Editing a minibinder against a DUF5675 domain-containing protein

The target was a DUF5675 domain-containing protein from Cyclobacteriaceae, and the binder was a 75-residue miniprotein.

Target sequence: MLLHLEREYWPGGTNGTIRIEGYKICHTVERPWNRNSPDSCIPEGIYQLHREYNETWGWHLCIENVSGRGKVRILPDNCSVDREPKIAPVSRLVGEGRGSQSKHAFEKLKEVIYSILDQKEDALLEIRSFPDAALNLVQFERAWMD

Starting binder: MTKEEKLAEAEERYDEYEEAAEKYIKKNGIKSPALYFIIFILLYLDFVFDDDDDDDDDDDLYSAAASAAKKLFKR

Co-folded model of the target and the binder:
Amino acid sequence: MLLHLEREYWPGGTNGTIRIEGYKICHTVERPWNRNSPDSCIPEGIYQLHREYNETWGWHLCIENVSGRGKVRILPDNCSVDREPKIAPVSRLVGEGRGSQSKHAFEKLKEVIYSILDQKEDALLEIRSFPDAALNLVQFERAWMD
Amino acid sequence: MTKEEKLAEAEERYDEYEEAAEKYIKKNGIKSPALYFIIFILLYLDFVFDDDDDDDDDDDLYSAAASAAKKLFKR
Repeated sequence: MLLHLEREYWPGGTNGTIRIEGYKICHTVERPWNRNSPDSCIPEGIYQLHREYNETWGWHLCIENVSGRGKVRILPDNCSVDREPKIAPVSRLVGEGRGSQSKHAFEKLKEVIYSILDQKEDALLEIRSFPDAALNLVQFERAWMD
Repeated sequence: MTKEEKLAEAEERYDEYEEAAEKYIKKNGIKSPALYFIIFILLYLDFVFDDDDDDDDDDDLYSAAASAAKKLFKR
């Protein structure tokens, strides 16, 4: 089952929206794009979502085998400014890499993805941007090219 | 509205949510029963959590609502 994360790239963070068949599930906040460095949001592409558990965060979601990165987690956070890269579901976008009510959005997204996996279906996340969102990133990149 | 009242109202309105899910499926040409089930869950969760006034909703309510949706769907 394929979900889409459509991104907008900003200097202060990366904002997104997750949809399934056009139905909006939540928004997201991530770190700014920085050429897939360890502190960057991950590259665009199609990723498989997995259940994950640890003692710190309990049950959550992760993506494994990201090129050059290993594991990337989906966890609640209203602000993407920390140094740990993640995809943070949020209910509303309030700024570059900033949102509100992340815990509600995270629990909604987790329940949906876990229901997909419970049906013995793969949960895939396609991360992409539209040309206008890519223009924001190009404008940022061109500052160092010129 | 309390968590219990939200869940009870959502159960009463099951036929409304089922109809909305069927309409969405028809509009978007969705043929997968598995995808229909996921859309139904999403519509149900959106109804239960439509009120954004309470920032301290616990994750037990999300799990309870999803379980109720799954039970009603398989009726």

Computation, not measurement, supplied every structure and every verdict on binding.

The binder's second helix laid L35, I38, I39, L42 and L43 across a largely hydrophobic target patch formed by M1, I20, Y23, I25, V112 and I116. On the same helix, D46 hydrogen-bonded to target Y23 and formed a salt bridge with target K108. An aspartate-rich binder loop reached the target's R92 and Q101, and the third helix set Y62, A66 and K70 along the target helix from H104 to S115. This was the first working design, the best so far against which each mutant was compared. All edits were to the binder.

Mutant 1. Once A34Q+D57N was considered, as the edits A34->Q + D57->N, the binder was predicted to be neither tighter nor weaker. The longer Q34, on helix 2, packed against target Q119 and E121, which alanine had only grazed. Loop residue 57 lost its faint touch on target H104, and binder D52 lost its salt bridge to target R92. Gains and losses may have cancelled, and neither edit was kept.

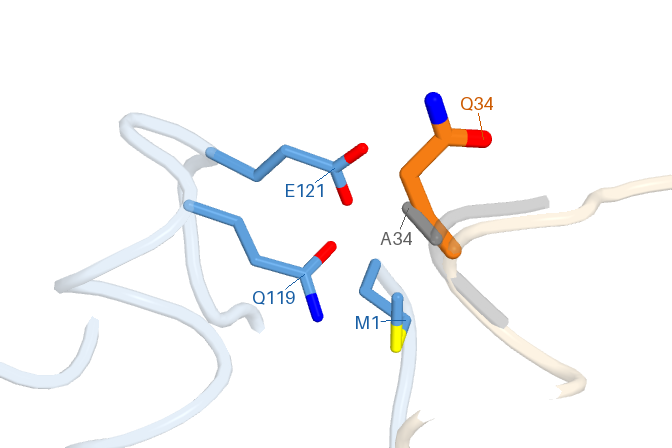
A34->Q near target M1, Q119 and E121, with the old side chain gray, the new one orange and target residues blue. Throughout, dashed lines are the polar contacts of just the one model drawn; a bond that most other predictions lack is treated as absent in the text.

Mutant 2. Grafting L42->A + D46->Q + K70->Q onto the working design greatly loosened its predicted grip. No reliable bound arrangement emerged. The edits shrank a leucine lying against target Y23, I25 and V112, removed the charge paired with target K108, and replaced a hydrogen-bond donor to target S115. Any of these could have mattered.

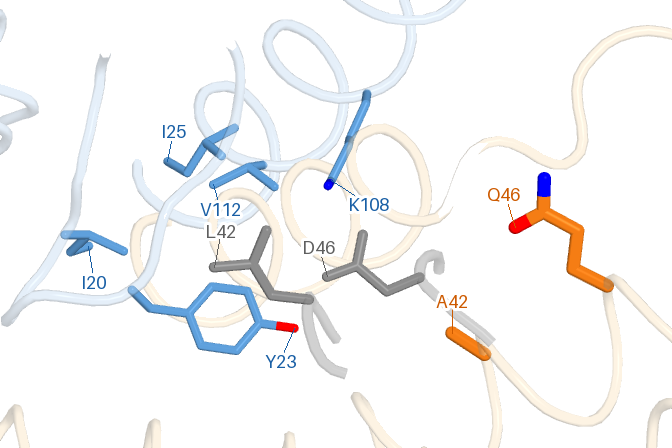
L42->A and D46->Q, laid onto the earlier pose, with target I20, Y23, I25, K108 and V112.

Mutant 3. With D46->P introduced, computed binding weakened sharply. The binder could not be placed with confidence. Proline can supply neither aspartate's hydrogen bond to target Y23 nor its salt bridge to K108, and it may also have distorted helix 2.

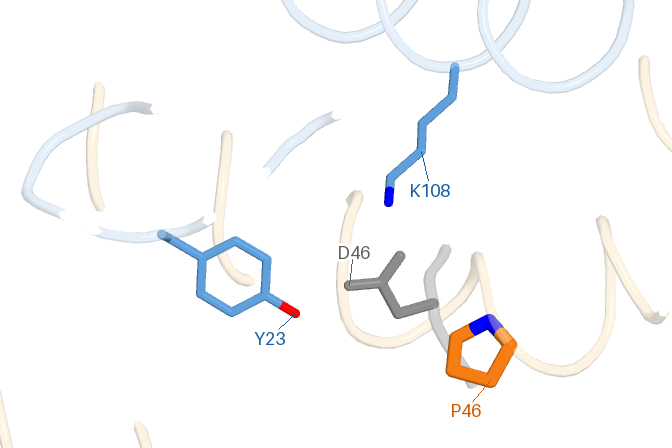
D46->P, laid onto the earlier pose, with target Y23 and K108.

Mutant 4. Once D46->E was in place, the binder became weaker by prediction. Glutamate kept the charge but only brushed target Y23, K24 and K108. Binder D59 gained packing on target K103, while D52 lost its bridge to target R92. The site apparently needed aspartate's shorter reach as well as its charge.

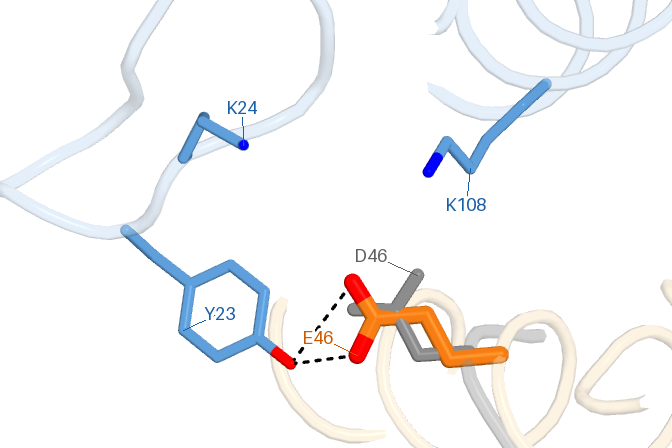
D46->E with target Y23, K24 and K108.

Mutant 5. Adding L45->N + D46->L loosened the modelled grip severely. No dependable complex was found. L45 had lightly touched target K108, E111 and V112. Losing the neighbouring aspartate's polar contacts was a plausible cause, though the asparagine may have contributed.

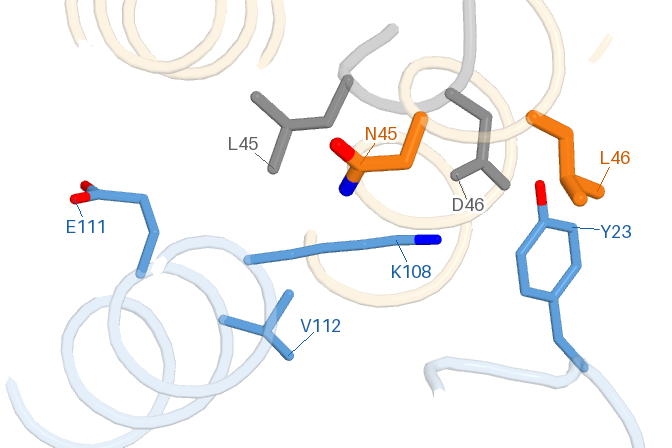
L45->N and D46->L, laid onto the earlier pose, with target Y23, K108, E111 and V112.

Mutant 6. With D57->H, binding was expected to stay about the same. Histidine skimmed target H104 just as aspartate had, suggesting that this loop position contributed little. The edit was not retained.

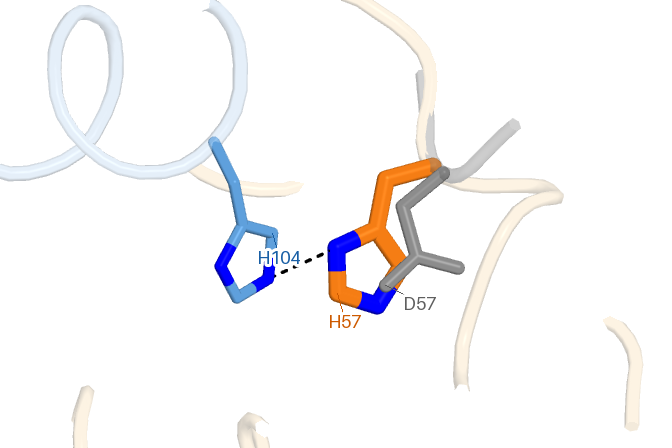
D57->H beside target H104.

Mutant 7. Once L45->N + D57->L + A66->K was introduced, the binder was predicted to be far weaker. Its placement became uncertain. A66, on helix 3, had packed against target E111, and a lysine there, despite its complementary charge, may have been too bulky. However, L45->N also appeared in mutant 5, so the cause remained open.

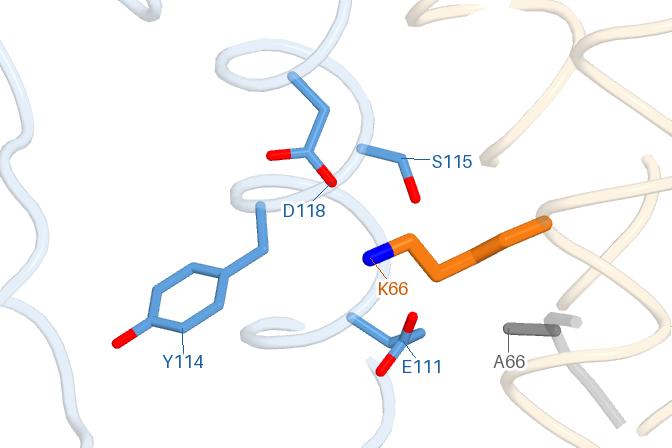
A66->K, laid onto the earlier pose, with target E111, Y114, S115 and D118.

Mutant 8. Grafting D58->L onto the working design improved its predicted grip. The aspartate, on helix 3, had made no lasting contact, whereas leucine packed against target K103 and H104. Binder L42 also gained contact with target K108. Lysine's hydrocarbon stem and histidine's ring probably offered a suitable surface for a nonpolar side chain. This became the working design.

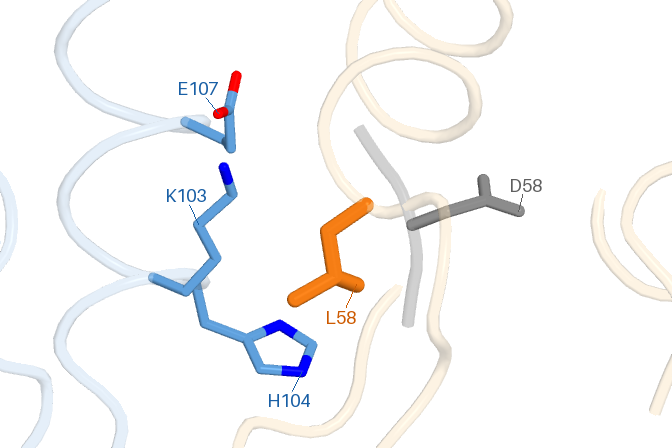
D58->L with target K103, H104 and E107.

Mutant 9. With L45->F + D54->Y + K70->G, computed binding fell steeply. No convincing pose remained. Phenylalanine may have crowded the target helix around K108 and V112, while glycine removed the side chain bonded to target S115 and could have destabilised helix 3. Loop residue D54 had had no steady partner. These effects could not be separated.

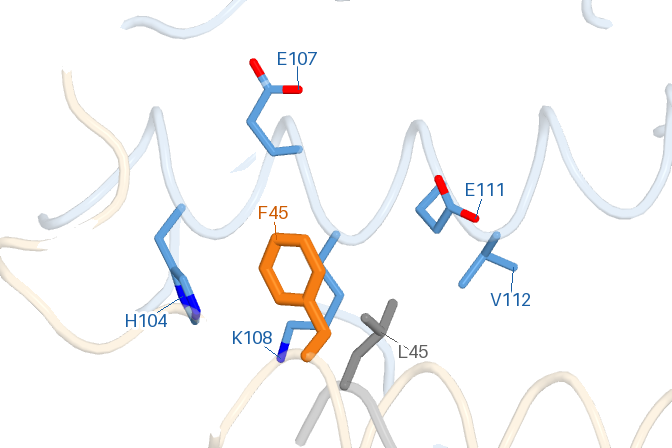
L45->F with target H104, E107, K108, E111 and V112.

Mutant 10. Once L42->R + D50->N + D59->T was made, the binder became much weaker by prediction. The complex could not be modelled reliably. D50 and D59 had only grazed target H104 and E107, respectively. The likeliest culprit was therefore arginine, which put a positive charge where leucine had met target Y23, I25, V112 and the already positive K108.

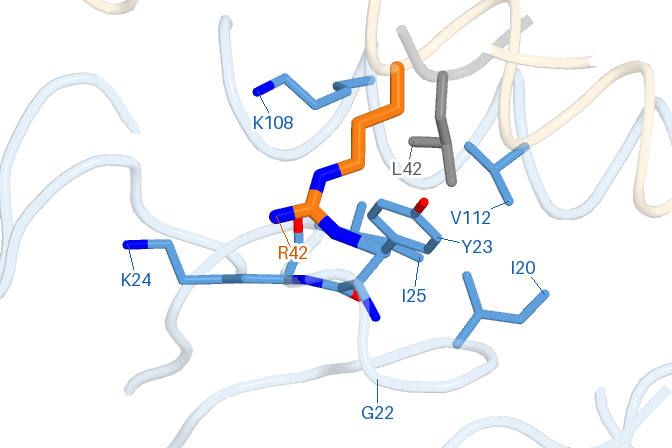
L42->R with target I20, G22, Y23, K24, I25, K108 and V112.

Mutant 11. Grafting on D52->E + A66->P greatly loosened the expected grip. Loop residue E52 stayed in only light contact with target R92, and P66 still packed on target E111. Elsewhere, contacts were lost from binder L42 to target K108, L58 to K103, and K70 to S115. Proline may have bent helix 3, although it was not tested alone.

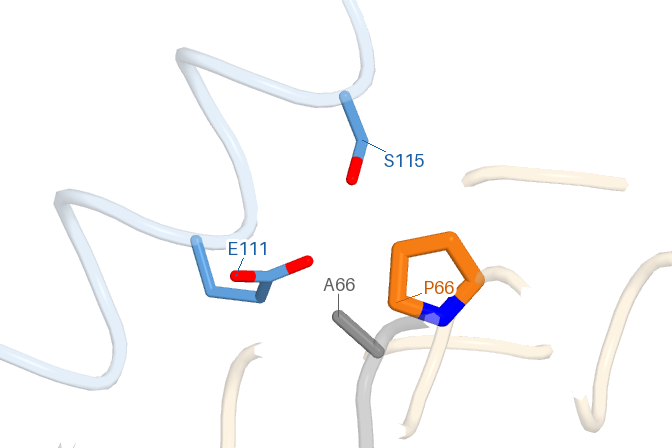
A66->P, with the old binder laid onto the new pose, beside target E111 and S115.

Mutant 12. With I30->L + A66->S, predicted binding weakened drastically. No trustworthy pose was obtained. Loop residue I30 had rested on target E21, and A66 on target E111. Both edits were chemically modest, and those contacts did not explain so large a drop.

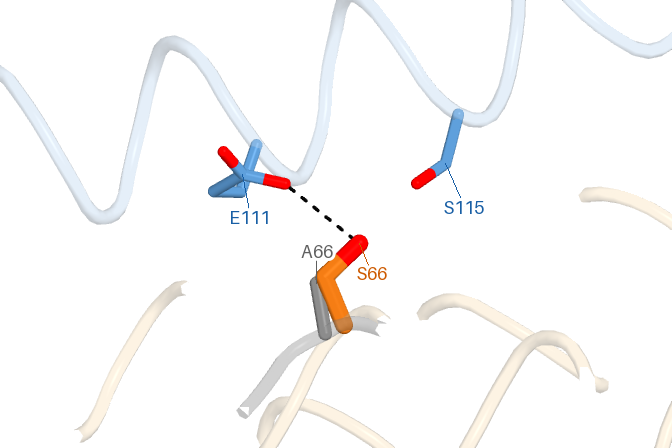
A66->S with target E111 and S115.

Mutant 13. Once L35->V + S63->A was introduced, the binder was modelled as tighter. On helix 2, leucine had been packing on target I20 and E21, while valine packed on M1 and E21. Residue 63 only skimmed target E111 either way. Valine may have fitted the patch's edge better, or alanine may have steadied helix 3. Both edits were carried forward.

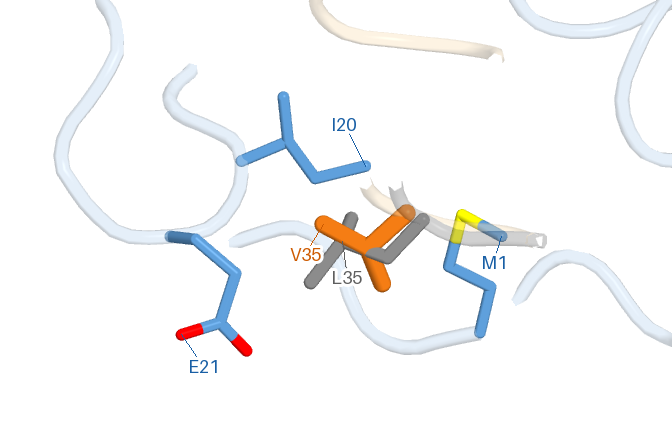
L35->V with target M1, I20 and E21.

Mutant 14. Adding L42->I + F49->Y + D56->E to the working design improved its computed grip. Isoleucine preserved the packing on target Y23, I25 and V112, while L45 took over the contact with target K108. In the loop, F49 had scarcely reached target H104, but Y49 packed against S91, Q101 and H104, a polar surface that plausibly suited its hydroxyl-bearing ring. E56, like D56, had no steady partner. Binder D53 traded a backbone hydrogen bond to target H104 for packing, and D55 gained target K103. Binder D46 lost its hydrogen bond to target Y23, and D51 its packing on S91. All three edits were kept, with none individually credited.

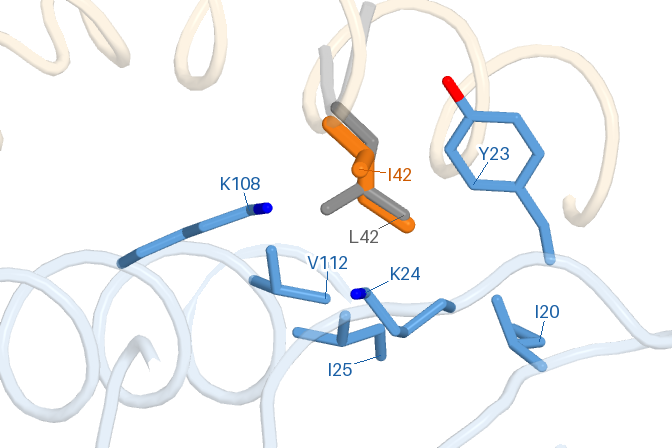
L42->I with target I20, Y23, K24, I25, K108 and V112.

Mutant 15. With Y62->E, binding was predicted to weaken greatly. This helix 3 tyrosine had hydrogen-bonded to target H104 and packed against H104, E107 and K108. Glutamate gained a salt bridge to target K110 but sat near the like-charged E107, and contacts shifted across the interface. The new bridge apparently could not replace the ring's broad packing.

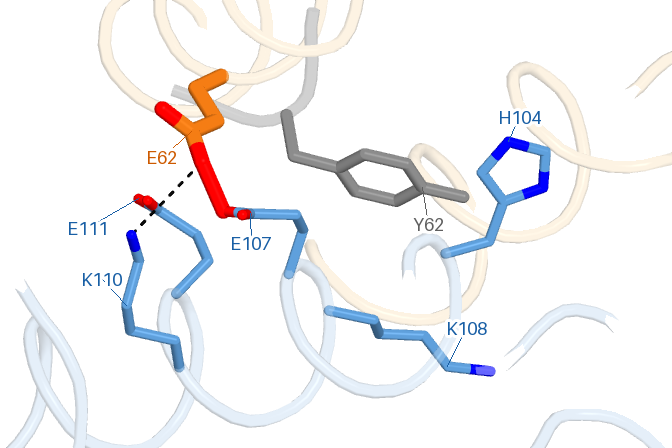
Y62->E with target H104, E107, K108, K110 and E111.

Mutant 16. Once F37->W + L45->M + D46->A was introduced, the binder was expected to be far weaker. It had no well-defined placement. F37 had packed on target Q119, and L45 on target K108. Alanine eliminated the salt bridge to K108, consistent with earlier losses at position 46, though the other edits may have added to the drop.

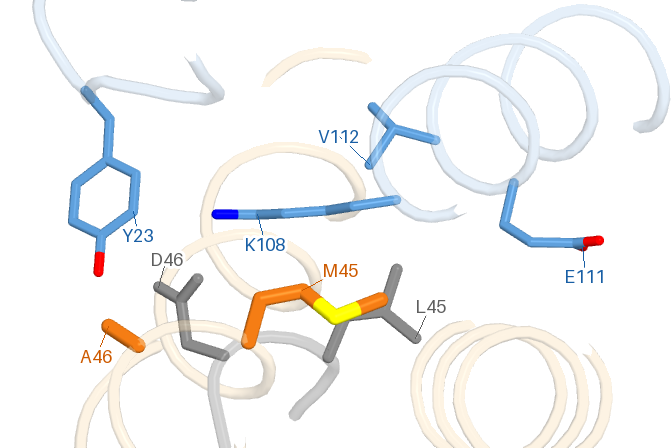
L45->M and D46->A, laid onto the earlier pose, with target Y23, K108, E111 and V112.

Mutant 17. Grafting I30->L alone onto the working design sharply loosened its modelled grip. Leucine still packed on target E21, but binder V35, I38 and L43 lost contact with target M1, S115 and Y23, respectively, and binder D59 approached the like-charged target E107. Isoleucine's branching near the backbone may have helped position helix 2. This edit might also have accounted for mutant 12.

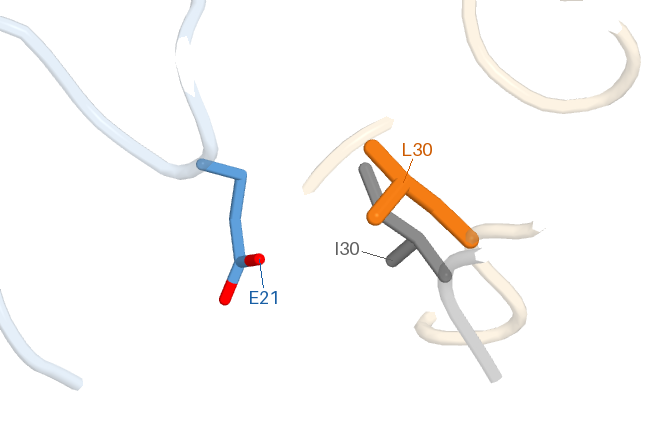
I30->L beside target E21.

Mutant 18. With D51->T + D53->L, computed binding became much weaker. No pose could be assigned confidently. D51 had formed a salt bridge with target R92 and a backbone hydrogen bond to Q101, while D53 packed on target H104. Losing the charge pair, or reshaping the loop, could have been responsible.

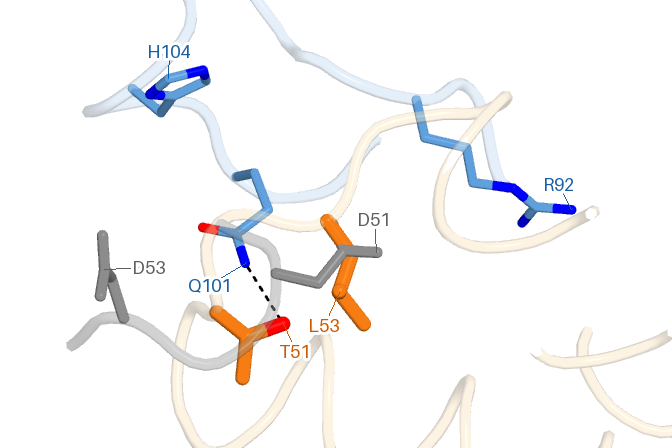
D51->T and D53->L with target R92, Q101 and H104.

The best design overall was mutant 14, carrying L35->V + L42->I + F49->Y + D56->E + D58->L + S63->A. It was predicted to bind far better than the start, with a confidently modelled interface.

Final binder: MTKEEKLAEAEERYDEYEEAAEKYIKKNGIKSPAVYFIIFIILYLDFVYDDDDDDEDLDDLYAAAASAAKKLFKR

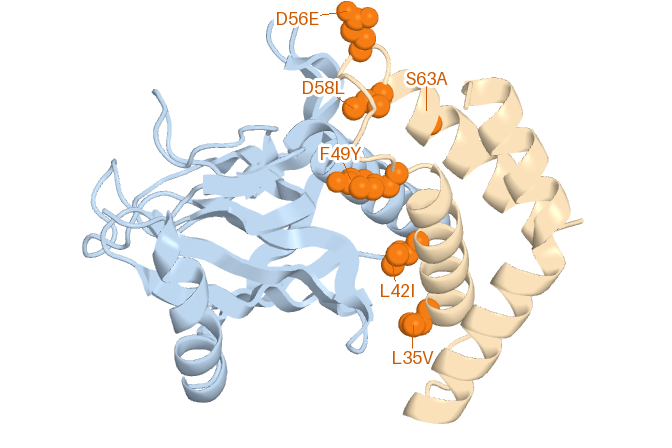
The final complex, with the target pale blue, the binder pale orange and side chains that differ from the start as orange spheres.

For this target, the predictions favored a nonpolar helix face over the patch around target Y23, with a branched aliphatic residue at binder position 42, isoleucine specifically at 30 and aspartate at 46 to meet target K108. Around target K103 and H104, they favored leucine at 58 and the tyrosine ring at 62. With less certainty, since these were only changed in combination, they favored valine at 35, leucine at 45, tyrosine at 49, aspartate at 51 facing target R92, alanine at 66 and lysine at 70 by target S115. They argued against helix prolines, positive charge at 42, an acid at 62 near target E107, and assuming that a conservative swap at 30 or 46 would be harmless.